Editing a minibinder against a Micrococcales HTH cro/C1-type domain-containing protein

Target sequence: MERQTTAGEVLRRAREARRESLRQAAAQLEVAPSHLSRLERGEKSASKELLWRAARYYDLRPEDVGAQDVPEDIREILRAHPEIVWELRQRYGQ

Starting binder: SSKLKEEASKYLSEEEYEELRRLLEKIQRKIVEKKTAKMPPEERRKAEKKYKRKFEYFFDALLYYVLKELEKARRENQ

Co-folded model of the target and the binder:
């Protein structure tokens, strides 16, 4: 019964809600218009970076566009700097 | 993104958010310097412009991860 909305469908709906052409949105997302068209139709998977850019551009929650996965280079940075998360957890996680 | 900043306000004051932003920006600058150190000047300038736009993506992903960790920590403390 429950059909999951794909990342491509979310991107298309967000673009159409803003009344933007593929060309306009692709420029903001830094991809070719044909690439965006294929992503929106589900013919290609969006990179993690593109999903995060789209969430920011369309002002959507990361999970709504499937941008929940932290890219590996980001994860490696956090492992190299455990003090960032530890300090924040101590100060604000109470 | 405004959605992530709104979520962050549950845990961080405006001043604390800006301090976190400055810290993450500093870290990203160090990474960019490392990745571009061997490039000729013209290639380096182009790469640096590209990495500046990537900062907002980098910041949002880091912020999201931190907020999930703070959320987890609060559940553990309740």
């Amino acid at each position: 019964m429950e059909r999951q909305t794909t990342a491509g469908e979310v991107l298309r709906r967000a673009r159409e809600a803003r009344r933007e052409s593929l060309r306009q949105a692709a420029a903001q997302l830094e991809v070719a218009p044909s690439h965006l068209s294929r992503l929106e139709r589900g013919e290609k998977s969006a990179s993690k970076e593109l999903l995060w850019r789209a969430a920011r551009y369309y002002d959507l929650r990361p999970e709504d566009v499937g941008a929940q996965d932290v890219p590996e280079d980001i994860r490696e940075i956090l492992r190299a700097h455990p003090e960032i998360v530890w300090e924040l957890r101590q100060r604000y996680g109470q | 993104s405004s959605k992530l900043k709104e979520e962050a306000s549950k845990y961080l004051s405006e001043e604390e958010y800006e301090e976190l932003r400055r810290l993450l920006e500093k870290i990203q600058r160090k990474i960019v310097e490392k990745k571009t150190a061997k490039m000729p000047p013209e290639e380096r300038r182009k790469a640096e412009k590209k990495y500046k736009r990537k900062f907002e993506y980098f910041f949002d992903a880091l912020l999201y991860y931190v907020l999930k960790e703070l959320e987890k920590a609060r559940r553990e403390n309740q």

All structures and binding effects described here are computed, and none has been measured.

1. What does L23E+L70G, in the binder's second and third helices, do to the starting design? Result: predicted affinity falls. The mutant cannot be placed on the target with confidence. L23 has no stable contact to lose, whereas glycine removes the side chain resting on target L88 and Y92. Either edit could be responsible.

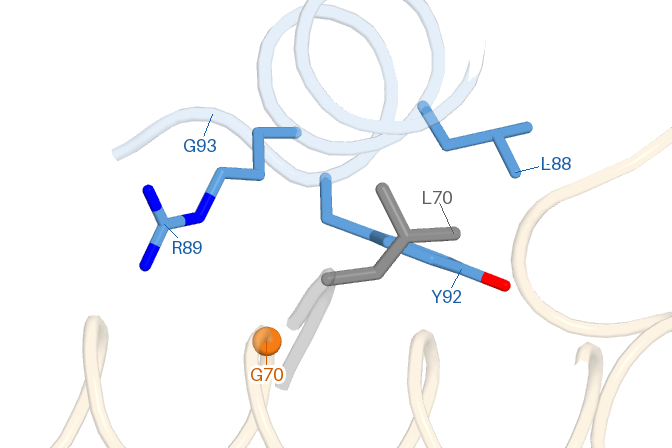
L70G near target L88 and Y92, with the old side chain in gray, the new in orange and target residues in blue. Throughout, dashed lines are the polar contacts of just the one model drawn; the discussion ignores those that don't recur across predictions.

2. How does E16W, in helix 2, fare? Result: the edit is computed to be unfavorable. The glutamate lies against target Y92 and hydrogen-bonds to it. Tryptophan is bulkier and cannot accept that bond, which may matter, but its binding geometry is too uncertain to say.

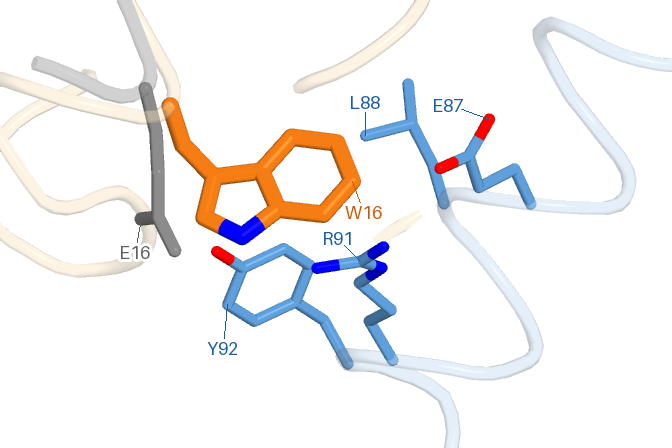
E16W near target L88, R91 and Y92.

3. What comes of K3H+E56Q+Y65R, spanning helices 1 and 3? Result: predicted affinity rises, making this mutant the incumbent. Histidine gives up lysine's salt bridge to target D59 but hydrogen-bonds to its backbone and reaches target R61. Glutamine still touches target R56, without a salt bridge. Arginine keeps only target L78 among tyrosine's partners, while binder K35 gains a salt bridge to target D73. No edit can be credited individually.

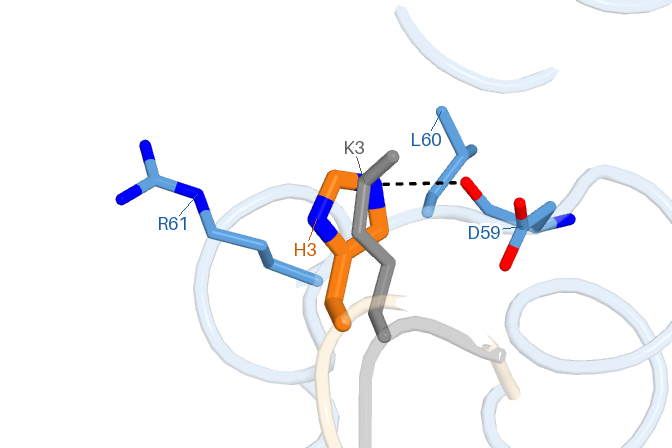
K3H beside target D59, L60 and R61.

4. What happens with Q56P, in helix 3? Result: predicted affinity is higher, and the proline is carried forward. Both residues lean on target R56, and binder L62 loses touch with target I77, so the contacts do not explain the gain. Proline's rigid backbone might alter the local shape of the helix.

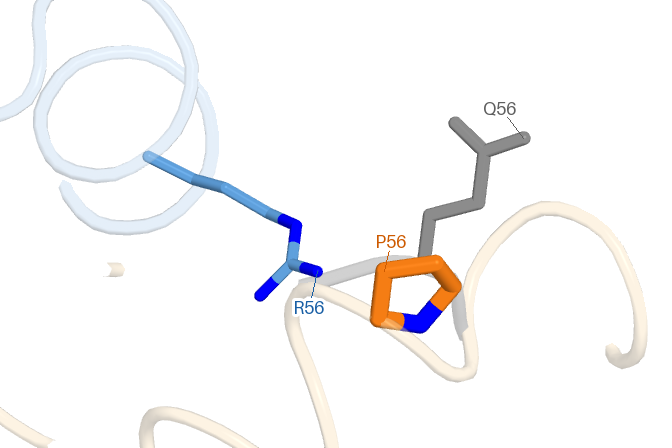
Q56P beside target R56.

5. How about S2E, at the start of helix 1? Result: predicted affinity is lower. Serine hydrogen-bonds to target D59 through both side chain and backbone, whereas glutamate only grazes it. Lost bonds and repulsion between neighboring acids are plausible causes.

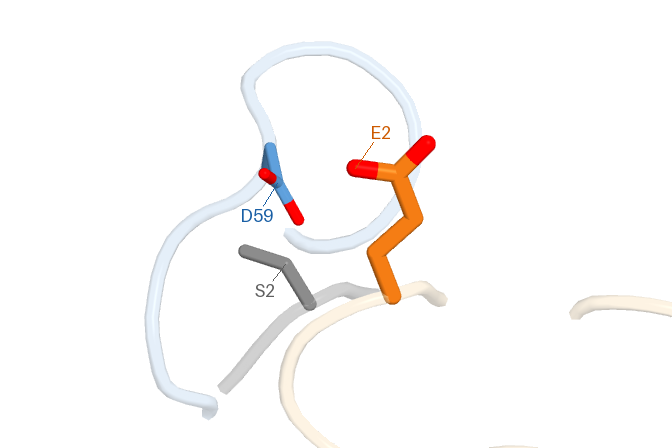
S2E beside target D59.

6. What is the effect of A61K+A73Y, both in helix 3? Result: predicted affinity falls sharply, and no reliable binding arrangement emerges. In the incumbent, A61 sits against target W52, and A73 against target R89. Larger side chains could crowd either spot.

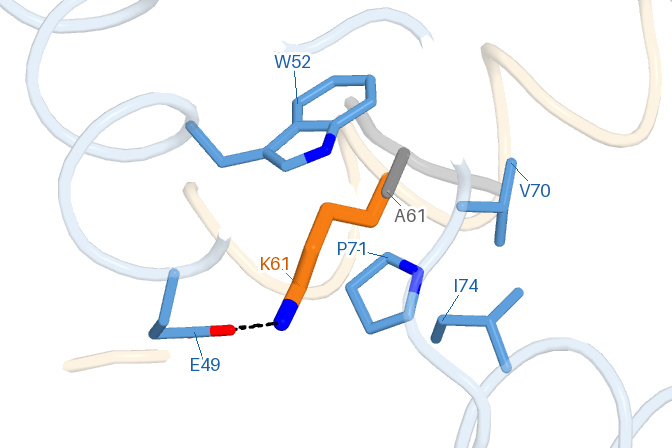
A61K near target W52, V70 and I74.

7. Where does L23M+R65K leave the binder? Result: predicted affinity is essentially unchanged, so the incumbent stays. Methionine, like leucine, makes no lasting contact at 23. Lysine merely brushes target V70 and L78, where arginine rests on L78, and binder Y57 gains a hydrogen bond to target E49. These shifts may be minor or may cancel.

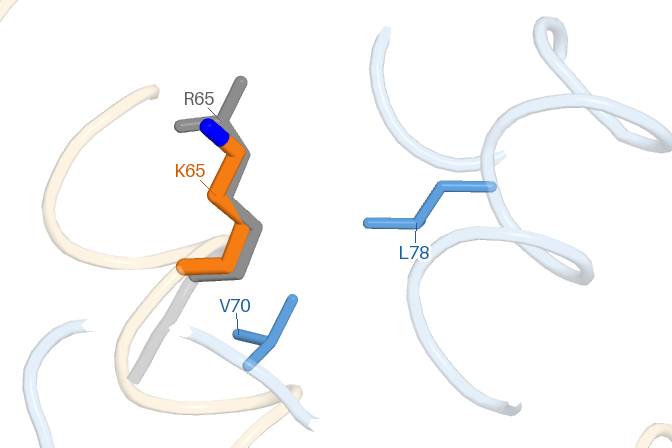
R65K near target V70 and L78.

8. What does E69M do in helix 3? Result: it is computed to be unfavorable. Glutamate touches target V85 and holds target R89 with a salt bridge and a backbone hydrogen bond. Methionine lies against target L88 and R89 but makes neither bond, suggesting that nonpolar contact is a poor substitute for the charge pair.

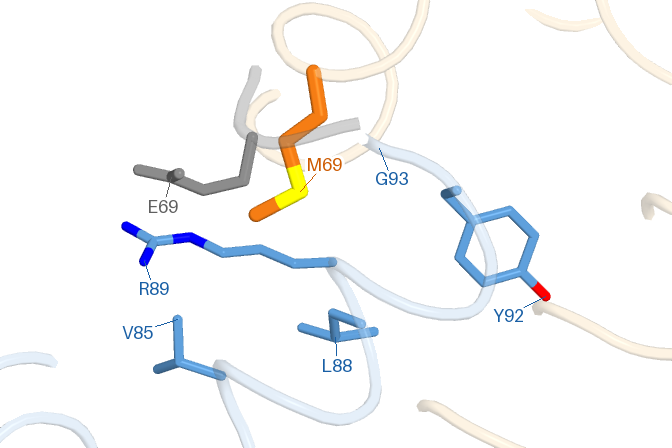
E69M near target V85, L88 and R89.

9. How does the helix 3 pair K54S+N77Q perform? Result: predicted affinity falls. Serine forfeits lysine's salt bridges to target E49 and D73. Glutamine loses asparagine's hydrogen bond to the backbone of target G93, and binder R74 also lets go of target Y92 and G93. Losses at either site could account for the drop.

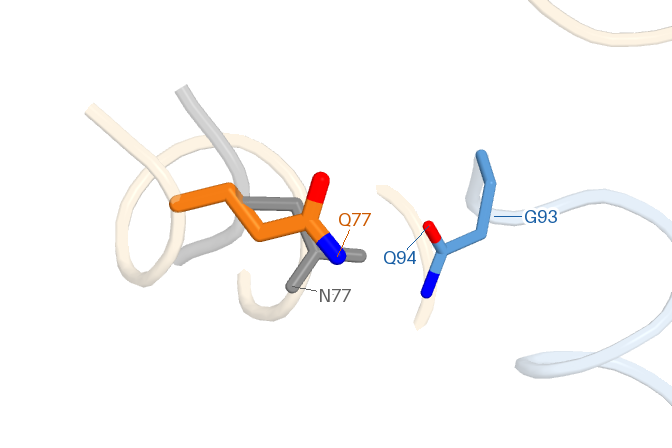
N77Q near target G93 and Q94.

10. What follows from V66E, also in helix 3? Result: predicted affinity is lower. Glutamate keeps valine's contact with target L88 and adds a salt bridge to target R89. However, binder E69, A73 and R74 lose interactions with target V85, R89 and Y92, respectively. The new charge pair apparently fails to repay that disturbance.

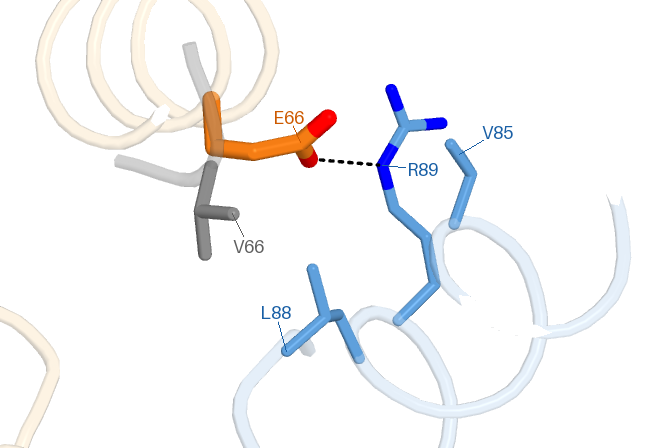
V66E near target V85, L88 and R89.

11. And S2N+R65M? Result: the pair is computed to be unfavorable. Asparagine retains the backbone hydrogen bond to target D59 but loses the one made by serine's side chain. Methionine adds target V70 to the contact with L78. Given S2E, position 2 is the likelier cause, though this mutant cannot separate the edits.

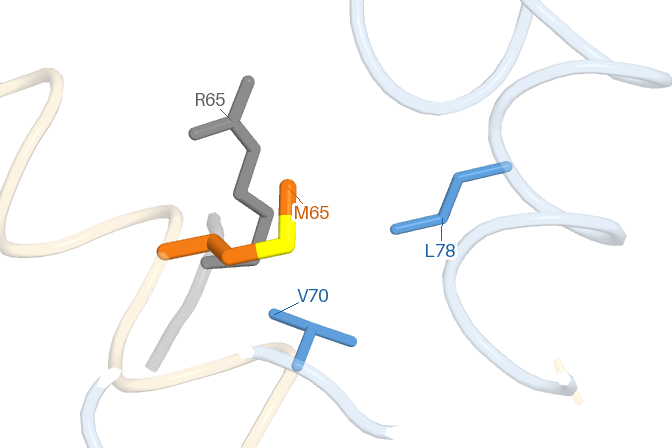
R65M near target V70 and L78.

12. What does S2E+H3K+P56E bring? Result: predicted affinity falls. Glutamate at 2 keeps only a backbone hydrogen bond to target D59. Lysine also bonds to D59 but lacks histidine's contacts with target L60 and R61. Glutamate at 56 restores the salt bridge to target R56, which does not rescue the combination.

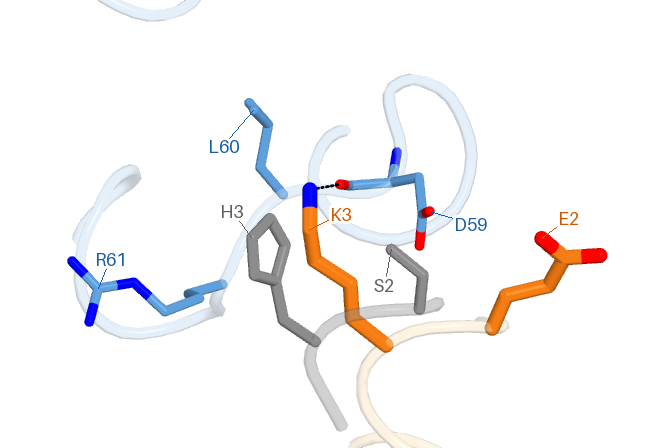
H3K and S2E beside target D59, L60 and R61.

13. How does L62R, in the middle of helix 3, turn out? Result: predicted affinity is far lower. Leucine nestles against target I74 and L78. Arginine touches I74 and I77, leaves L78 and forms a salt bridge with target D73, which binder K54 loses. The likely cost is placing a charge on a hydrophobic patch, in return for a bridge that only changes hands.

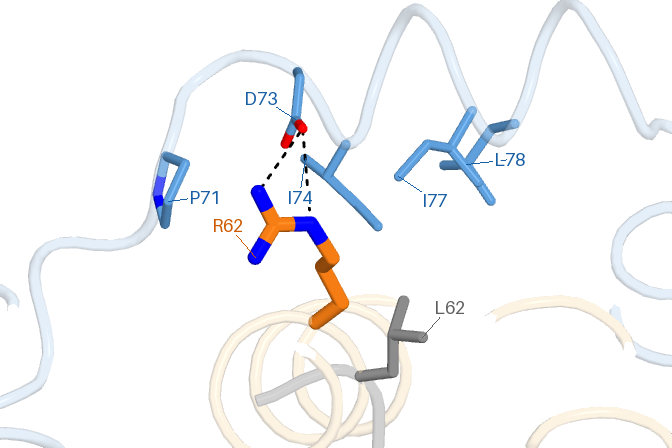
L62R among target D73, I74, I77 and L78.

14. What about P56F? Result: the swap is computed to be unfavorable. Phenylalanine lies against target R56 just as proline does, so contacts offer no explanation. Proline also outperforms glutamine here, which hints at a benefit from its backbone shape.

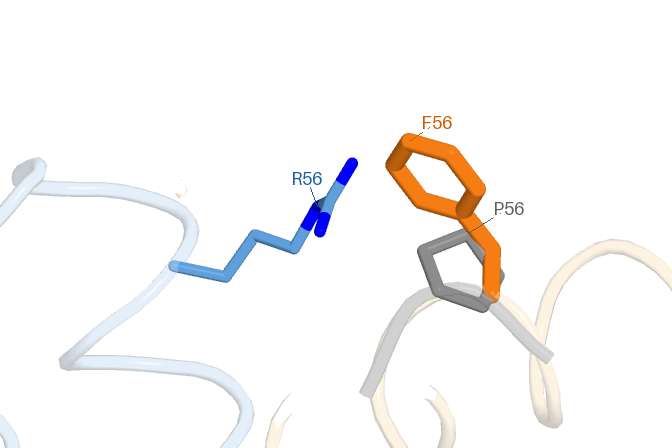
P56F beside target R56.

15. What does I31Y+R65L do across helices 2 and 3? Result: predicted affinity rises, and both edits join the incumbent. Tyrosine keeps isoleucine's contact with target I77, reaches D73 and hydrogen-bonds to target E76. Leucine extends arginine's contact with target L78 to V70, I74 and R75. A hydroxyl beside acids and a leucine on a largely nonpolar surface both make chemical sense, but their contributions are not isolated.

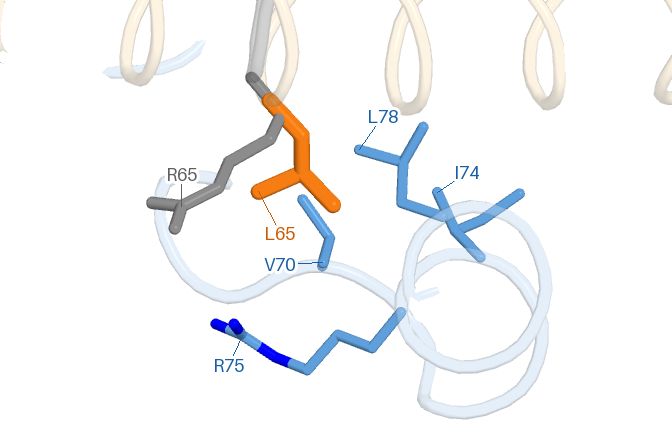
R65L among target V70, I74, R75 and L78.

16. How does H3A fare in helix 1? Result: predicted affinity is lower. Alanine still touches and hydrogen-bonds to target D59 but no longer reaches L60 or R61. Binder Y64 gains contacts with target E63 and V70, yet these apparently do not replace histidine's hold on the loop.

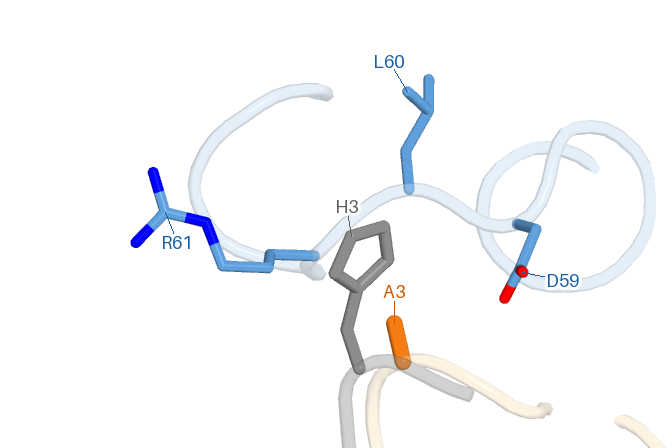
H3A beside target D59, L60 and R61.

17. What is the outcome of F58W, in helix 3? Result: it is computed to be favorable, and the mutant becomes the incumbent. Both rings rest on target D73, I74 and I77, while binder L65 and V66 shed some contacts. With no new partner to explain the gain, the larger ring may simply cover the same patch better.

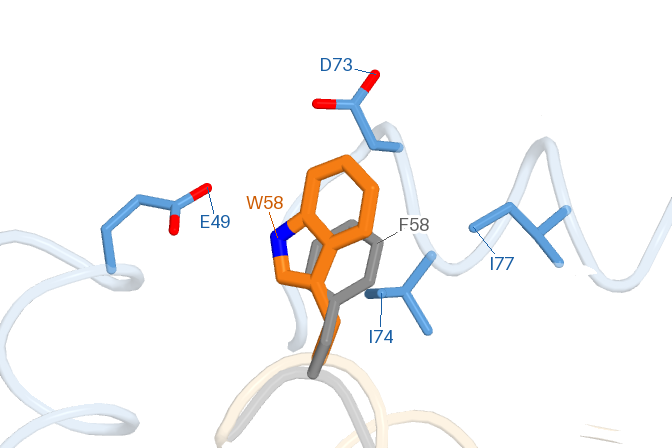
F58W near target D73, I74 and I77.

18. What does L4I+A61V do? Result: predicted affinity falls steeply. Isoleucine loses leucine's contact with target P62, and neighboring binder H3 releases target D59. Valine keeps target W52 and I74 but loses V70. Side chains that branch close to the backbone may fit poorly at either site, despite being hydrophobic.

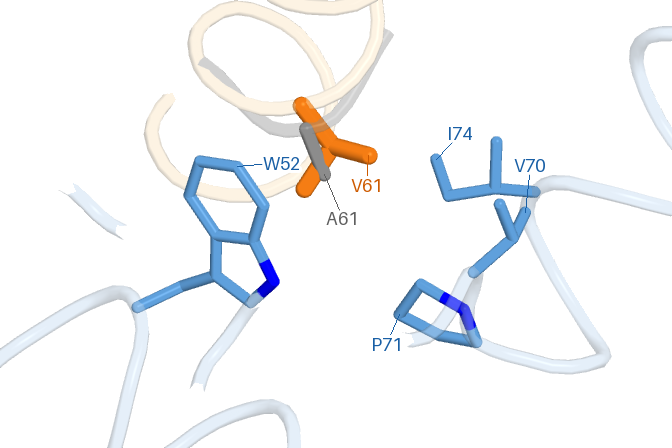
A61V among target W52, V70 and I74.

The best design is the incumbent from mutant 17, which differs from the start by K3H+I31Y+E56P+F58W+Y65L. Its predicted affinity is far higher, and its interface is modelled with confidence.

Final binder: SSHLKEEASKYLSEEEYEELRRLLEKIQRKYVEKKTAKMPPEERRKAEKKYKRKFPYWFDALLYLVLKELEKARRENQ

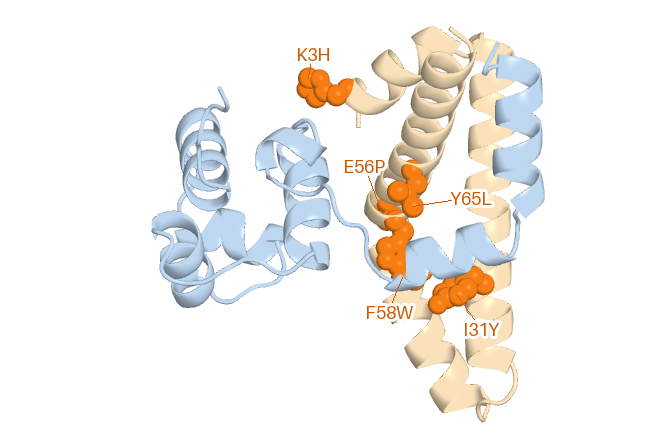
The whole final complex, with the target in pale blue, the binder in pale orange and side chains that differ from the start as orange spheres.

What does this target want from a binder? The predictions favor a nonpolar core on helix 3, facing target W52, V70, I74, I77 and L78: tryptophan at binder 58, leucine at 62 and, on evidence from combined edits, alanine at 61 and leucine at 65. Binder V66 and L70 continue this surface onto target L88 and Y92.

Around the core, the predictions favor specific polar partners: binder S2 and H3 at the target's D59 loop, E16 at target Y92, and E69 at target R89. Binder Y31 near target D73 and E76, and N77 at target G93, fit the pattern but are never tested alone. Proline is preferred at binder 56, for reasons the contacts leave open.

The predictions argue against charge at binder 62 or 66, an acid at 2 and, less certainly, added bulk at 61 or 73. An extra salt bridge is not expected to help if it displaces the interactions around it.